# Nanobody substitutions against a SiaC family protein

The target was a SiaC family regulatory phosphoprotein domain-containing protein from a Bacteroidota bacterium.

Target sequence: MNVLKIDSTDDSPSIYLDAENLVFKIHGVSIPENANATFLPVIEWIDNYCNDIDTLKCEFFFQYLSSSTHTVLFHLLQKLEDLYKKGKNYSILWCYEKPDEDMLKTGINFSGILDIPFEFEPKD

Starting nanobody, numbered sequentially along the chain: QVQLVESGGGLVQPGGSLRLSCAASGFTISSNVMSWVRQAPGEGFEWVSSIRTDGTTRDGDSAKGRFTTSRDDAKNTLYLQMSNLQPEDTGVYYCATAYLNDDGDPDLSWGQGTQVTVSS

Modelled complex:
């Protein structure tokens, strides 16, 4: 099983995906010049490994999201939702900084239009 | 066109109960995940709970064991039954949902809020 680990930059998040240890974490700022290219490795990891993973809590913690990242992220969340609809025990943990009203609203927005269960965790 | 109107807040003593309502118009609440969120004075927002389209709920740590989220599909109304209220539950309570707009993108609806004050 493969591990995808990408360190954060000033304008792209850190990514840590590990199929064997059931880790899915994407944290940081996302304002990349090409959001599709930034998240393509995550999409490919999901396609290659998630059919064999029956349980996954997918953790997202962003300090900022560009509008182009919003669109790519929605597509990524839909792929996780498809796995949930196939009967897998998948869920979204949407973390947000406690004063960040906009990030909480973004997570609530996604949760309102997707069937995959969301939980929200404020960070001090 | 989509509107959410919260009501049922007020002043209550510690240990008391309140039932909040969120009247929805412009969409069918059973077609969307609905959420309760609160903001305490001088603090950020805290997710309270969500109810999914199949009627199951997810609760934040502050709500577990004390608050129950439900909906009445015939009245198109979301409810939050709060019990054993404490001063730290004081704040403005909002209901929220998202819907797909004409472009197929998610858009957010968030009510104006209802004030809950727990004070002796």
């Amino acid at each position: 099983m493969n591990v995808l680990k990408i360190d954060s930059t000033d304008d792209s998040p850190s990514i840590y995906l590990d199929a064997e240890n059931l880790v899915f974490k994407i944290h940081g700022v996302s304002i990349p010049e090409n959001a599709n290219a930034t998240f393509l490795p995550v999409i490919e990891w999901i396609d290659n490994y998630c059919n064999d993973i029956d349980t996954l809590k997918c953790e997202f913690f962003f300090q900022y999201l560009s509008s182009s990242t919003h669109t790519v992220l929605f597509h990524l969340l839909q792929k996780l939702e498809d796995l949930y609809k196939k009967g897998k025990n998948y869920s979204i943990l949407w973390c947000y900084e406690k004063p960040d009203e906009d990030m909480l609203k973004t997570g609530i927005n996604f949760s309102g239009i997707l069937d995959i269960p969301f939980e929200f965790e404020p960070k001090d | 066109q989509v509107q959410l109107v919260e009501s049922g807040g007020g002043l209550v003593q510690p240990g008391g109960s309140l039932r909040l309502s969120c009247a929805a118009s412009g969409f069918t609440i059973s077609s969307n995940v609905m959420s309760w969120v609160r903001q305490a004075p001088g603090e950020g927002f805290e997710w309270v709970s969500s109810i999914r389209t199949d009627g199951t709920t997810r609760d934040g740590d502050s709500a577990k064991g004390r608050f129950t989220t439900s909906r009445d599909d015939a009245k198109n109304t979301l409810y939050l039954q709060m019990s054993n209220l404490q001063p730290e539950d004081t704040g403005v309570y909002y209901c929220a949902t998202a819907y797909l707009n004409d472009d197929g993108d998610p858009d957010l609806s968030w009510g104006q809020g209802t004030q809950v004050t727990v004070s002796s």

All structures here were computed rather than measured, so every effect on binding should be read as a prediction.

## 1. A98H

With A98H in the nanobody's CDR3, the modelled interface deteriorated. The alanine had rested against N109 and G112 in a target helix, whereas histidine kept only G112. In CDR2, R52 also lost its hydrogen bond to target Y84. The ring was probably too bulky for a position so close to the helix, and the starting design remained the running best.

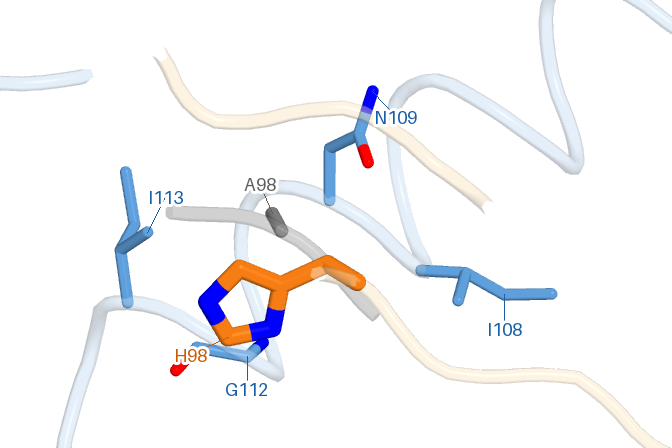
A98H near target I108, N109, G112 and I113, with the old side chain in gray, the new one in orange and target residues in blue. Throughout, dashed lines are the polar contacts of just the one model drawn; the text counts only contacts that most of the models share.

## 2. V33T and R52W

Pairing V33T in CDR1 with R52W in CDR2 left the modelled interface essentially unchanged. Threonine kept valine's contacts with target S111 and G112 and added a hydrogen bond to the S111 backbone. Tryptophan gave up arginine's hydrogen bonds to target Y84 and the D115 backbone, bonding instead to the L114 backbone and lying against D115, P117 and F118. Gains and losses may have cancelled, and the pair was not kept.

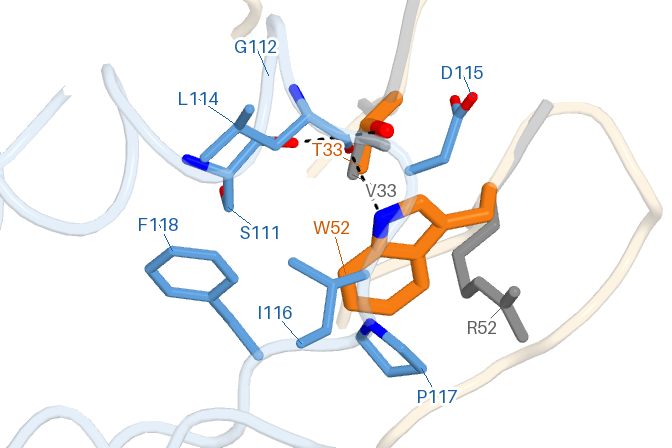
V33T and R52W with target S111, G112, L114, D115, I116, P117 and F118.

## 3. T53K

T53K, in CDR2, improved the modelled interface. Threonine had made no lasting contact, but the longer, positively charged lysine reached D115 in a target loop and formed a salt bridge. Nanobody L108 also gained contact with target I108. Giving an exposed carboxylate a partner plausibly explained the gain, and this mutant became the running best.

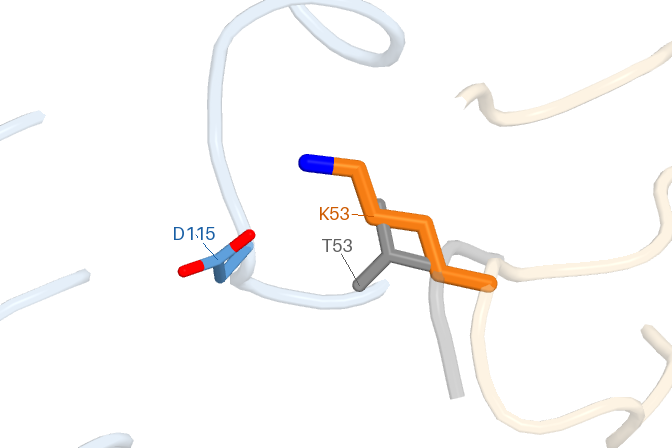
T53K with target D115.

## 4. D107E and L108R

The CDR3 substitutions D107E and L108R together made the modelled interface deteriorate sharply. D107 had only brushed target N109, while L108 had lain against target K105 and I108. The mutant could not be placed reliably on the target, so there were no new contacts to interpret. Arginine may have been a poor fit beside a lysine and a hydrophobic side chain, but its effect could not be separated from the glutamate's. Both were discarded.

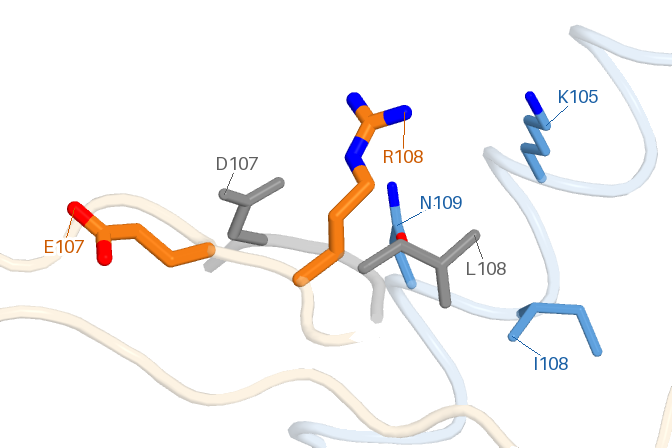
D107E and L108R with target K105, I108 and N109.

## 5. A98G

The modelled interface improved with A98G in CDR3. Where alanine had pressed against target N109 and G112, glycine only grazed I108, N109, G112 and I113. The gains came elsewhere in the nanobody: N32 formed a hydrogen bond to the target G112 backbone, K53 settled against D115, and L100 reached F74. Removing the methyl group probably let the surrounding loops sit more snugly, which would also fit the poor result with histidine. A98G joined T53K in the running best.

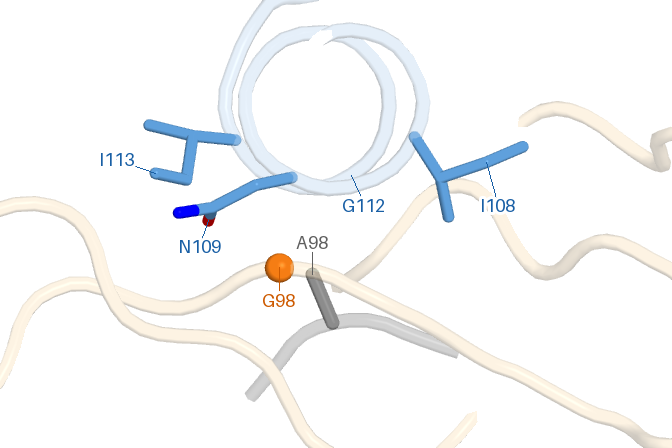
A98G with target I108, N109, G112 and I113.

## 6. A96G

When A96G was introduced at the base of CDR3, the modelled interface deteriorated. Alanine's light touch on target I108 disappeared. Nanobody L100 and P106 also lost contact with target F74, and K53 no longer rested against D115. This methyl group may have helped support the loop, or glycine may have made it too flexible. The alanine stayed.

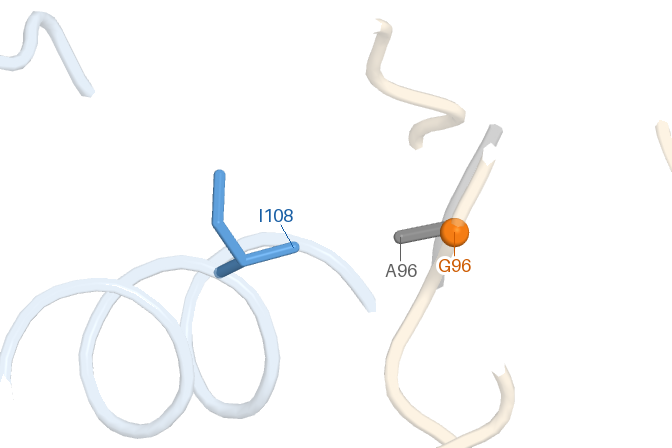
A96G with target I108.

## 7. A96K

A96K, at the same position, caused a large deterioration of the modelled interface. Lysine made more contacts than alanine had, lying against target K105 and I108 and hydrogen bonding to N109, but nanobody N32 lost its bond to the G112 backbone. A long, charged chain here probably crowded the helix and brought like charges together. With the glycine result, this suggested that the position needed a side chain, but a small one. The running best was unchanged.

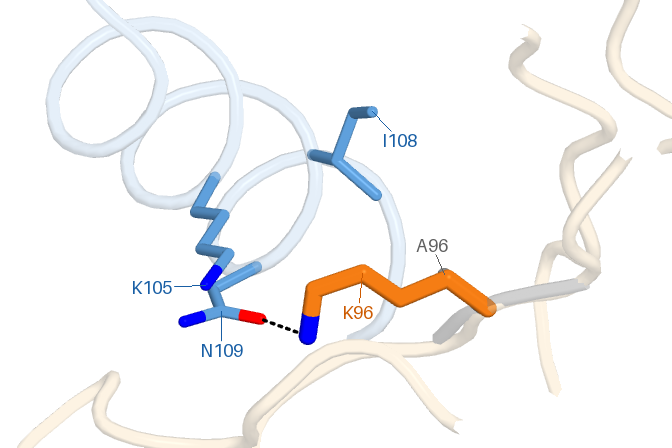
A96K with target K105, I108 and N109.

## 8. S35G

The modelled interface deteriorated markedly with S35G in CDR1. Serine had sat against target I108, whereas glycine made no persistent contact, and the hydrogen bond from nanobody N32 to the G112 backbone was lost. Small as it was, the serine may have both filled space against the helix and steadied CDR1. It was retained.

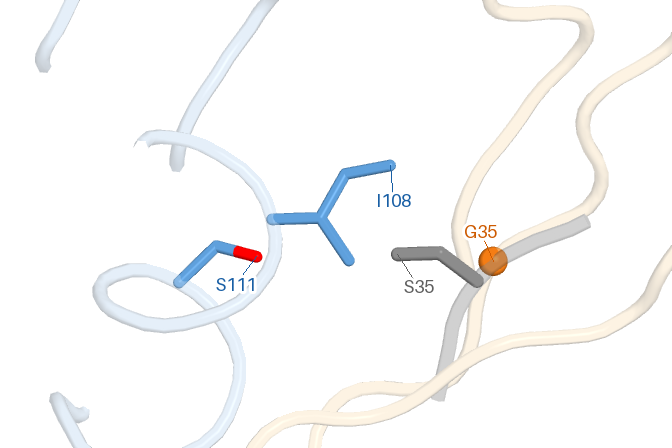
S35G with target I108 and S111.

## 9. L108F

L108F in CDR3 made little difference to the modelled interface. Leucine had touched target K105, I108 and N109, while phenylalanine kept only N109, and nanobody L100 lost contact with F74. The contacts did not explain why these losses cost so little. The position appeared to tolerate a larger hydrophobic group without benefiting, and leucine stayed in the running best.

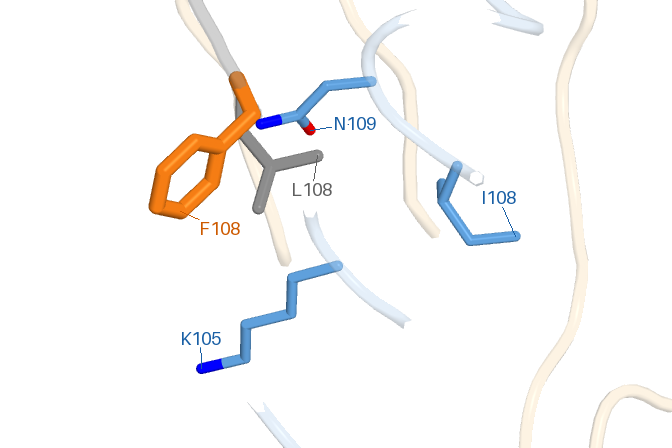
L108F with target K105, I108 and N109.

## 10. V33I

With V33I in CDR1, the modelled interface deteriorated severely. Both residues touched target S111, but isoleucine lost the backbone-to-backbone hydrogen bond that valine had made with G112. Framework W47 also lost its backbone hydrogen bond to target Y96, and K53 stopped resting against D115. One extra carbon was apparently enough to shift the nanobody across the site, suggesting a tight limit on size. The mutant was set aside.

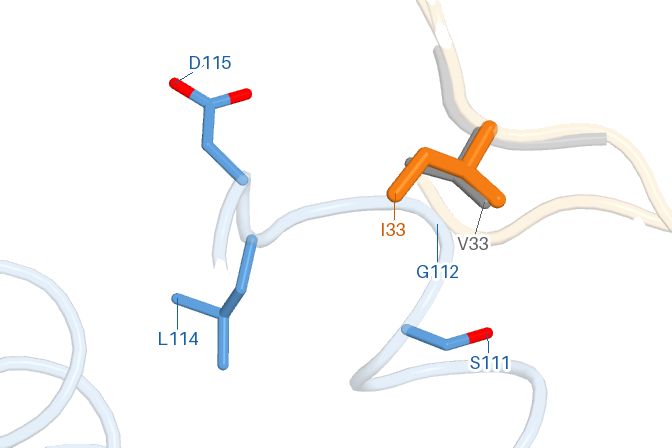
V33I with target S111, G112, L114 and D115.

## 11. L100Y

The modelled interface held steady after L100Y in CDR3. Tyrosine lay against target F74 and I113 just as leucine had, although nanobody K53 no longer nestled against D115. This hydrophobic patch seemed to accept either an aliphatic or an aromatic partner, and the hydroxyl gained no hydrogen bond. The substitution was not carried forward.

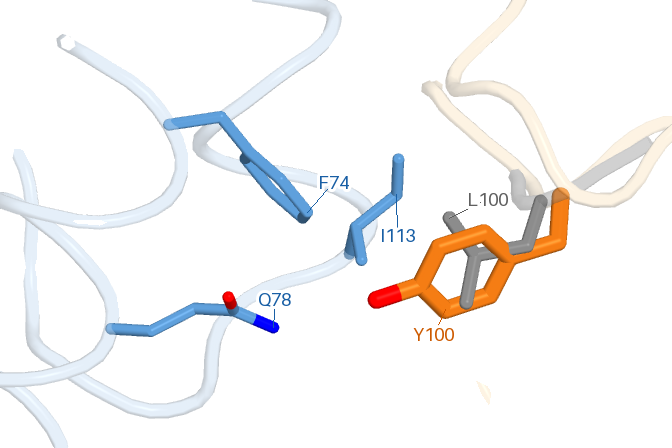
L100Y with target F74, Q78 and I113.

## 12. R52V and G98R

Combining R52V in CDR2 with G98R in CDR3 led to a steep deterioration of the modelled interface, and no dependable binding arrangement emerged. R52 had hydrogen bonded to target Y84 and the D115 backbone and touched P117, and a valine side chain could make neither bond. Arginine at 98 put a large group where glycine had just cleared the target helix. Either substitution could have been responsible, and neither was kept.

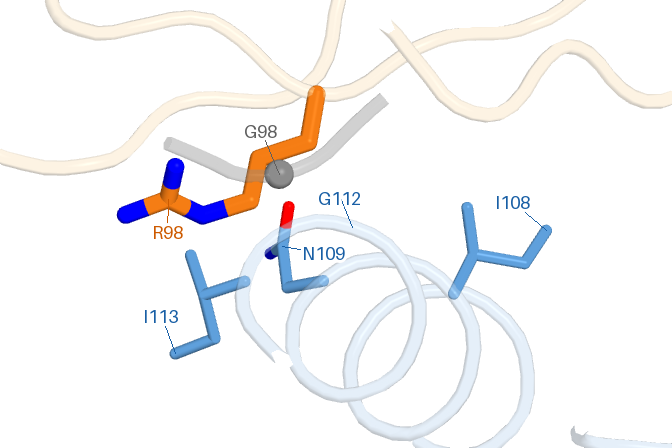
G98R with target I108, N109, G112 and I113.

## 13. V33T and R58H

V33T in CDR1 and R58H in CDR2 together improved the modelled interface. Threonine hydrogen bonded to the target S111 backbone, in place of valine's contact with S111 and backbone bond to G112. Histidine kept arginine's contact with target P117 but not E119. Meanwhile, the salt bridge to target D115 passed from nanobody K53 to R52.

Threonine is close to valine in size, so it could plausibly add a polar bond without the crowding inferred for isoleucine. However, it had brought no net gain alongside R52W, and neither V33T nor R58H was tested alone, so the credit belonged to the pair. Both entered the running best.

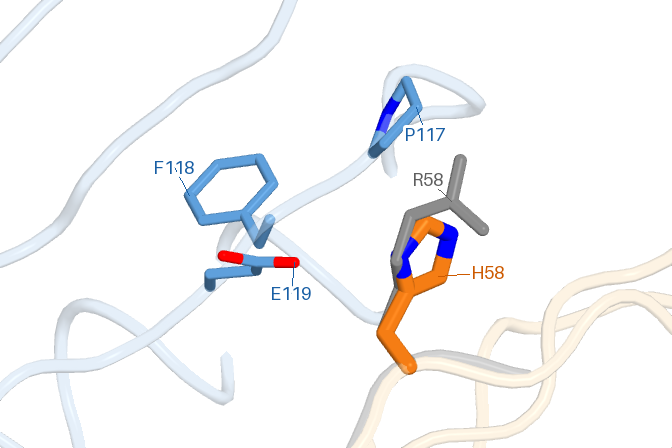
R58H with target P117, F118 and E119.

## 14. K53N

K53N in CDR2 had no appreciable effect on the modelled interface. Lysine had rested against target D115, which the shorter asparagine only skimmed. With R52 now supplying the salt bridge, the charge at 53 probably mattered less than when it was introduced. The running best kept its lysine.

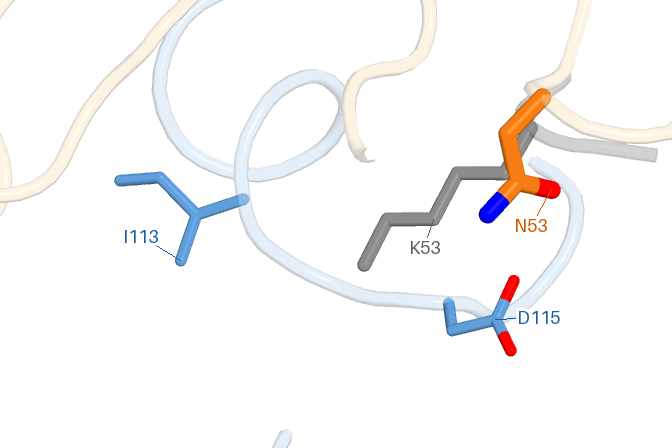
K53N with target I113 and D115.

## 15. R52K and Y99G

The modelled interface deteriorated greatly with R52K in CDR2 and Y99G in CDR3. Lysine preserved the hydrogen bond to target Y84 and the contact with P117, but lost arginine's packing against Y84 and its salt bridge to D115, which returned to nanobody K53. Tyrosine had lightly touched target N109 and I113. Glycine made a backbone hydrogen bond to N109, while nanobody P106 lost contact with I113.

Lysine may have been unable to match the broad guanidinium group, or glycine may have loosened CDR3. The pair was dropped without distinguishing these possibilities.

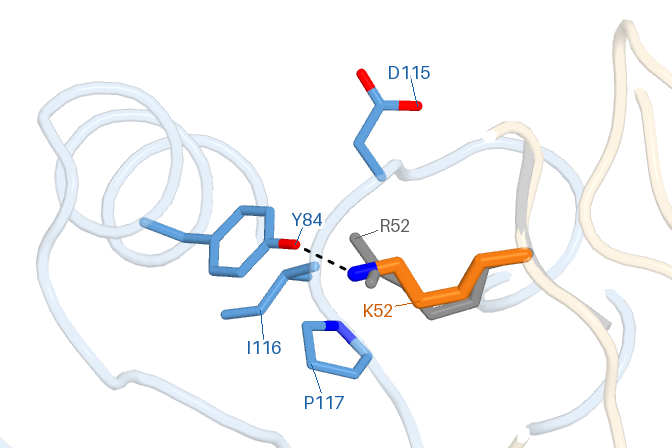
R52K with target Y84, D115, I116 and P117.

## 16. D107S

D107S in CDR3 left the modelled interface about where it was. Serine, like aspartate, made only glancing contact with target N109, suggesting that the negative charge contributed little. The running best stayed as it was.

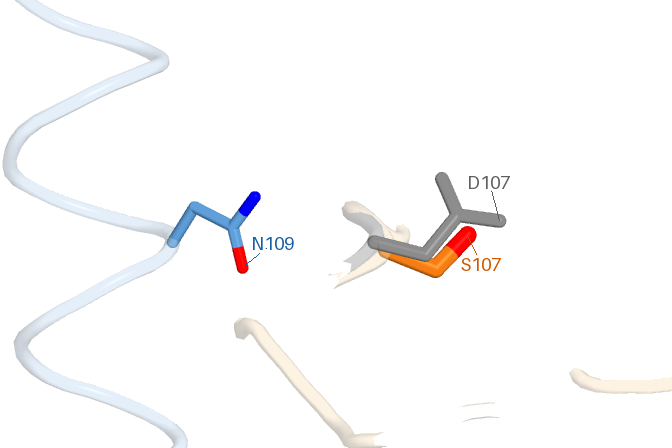
D107S with target N109.

## The best design

The best design overall was mutant 13, carrying V33T, T53K, R58H and A98G. Its interface was predicted with confidence and was much improved over the starting model.

Final sequence: QVQLVESGGGLVQPGGSLRLSCAASGFTISSNTMSWVRQAPGEGFEWVSSIRKDGTTHDGDSAKGRFTTSRDDAKNTLYLQMSNLQPEDTGVYYCATGYLNDDGDPDLSWGQGTQVTVSS

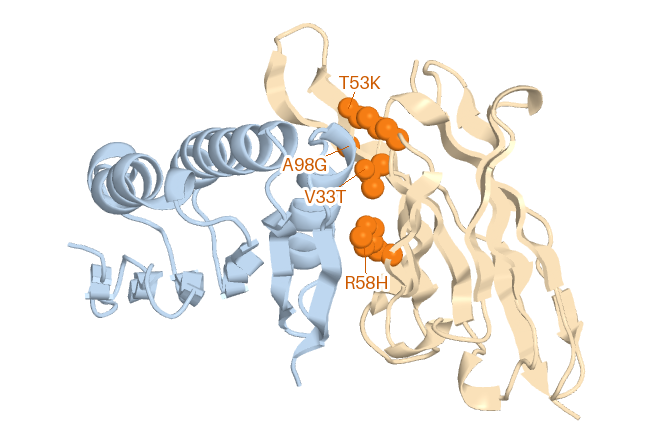
The whole final complex, with the target in pale blue, the nanobody in pale orange and the side chains that differ from the start as orange spheres.

## What this target wants from a binder

The predictions favored a close fit against the target helix bearing I108, N109, S111 and G112. On the nanobody, that meant glycine at 98, alanine at 96, serine at 35 and nothing larger than valine or threonine at 33, with N32 and T33 hydrogen bonding to the target backbone.

At the neighboring target loop, they favored a positive partner for D115. Nanobody R52 finally filled that role while also engaging Y84 and P117, with H58 alongside P117. Lysine helped at 53, though asparagine served about as well once R52 held the salt bridge.

Hydrophobic side chains carried much of the remaining modelled interface. Nanobody L100 and P106 covered target I113, L108 met K105, I108 and N109, and framework W110 lay against K105. Aromatic replacements at 100 and 108 were tolerated without gain, as was serine at 107. Framework F45 and W47, never varied, made backbone hydrogen bonds to target Y96, with F45 also touching E101 and L104, and W47 touching E119 and F120.

The predictions argued against added bulk at nanobody positions 33, 96 and 98, and against glycine at 35 or 96. Replacing R52 or putting arginine at 108 also looked risky, though both were tested only alongside other substitutions.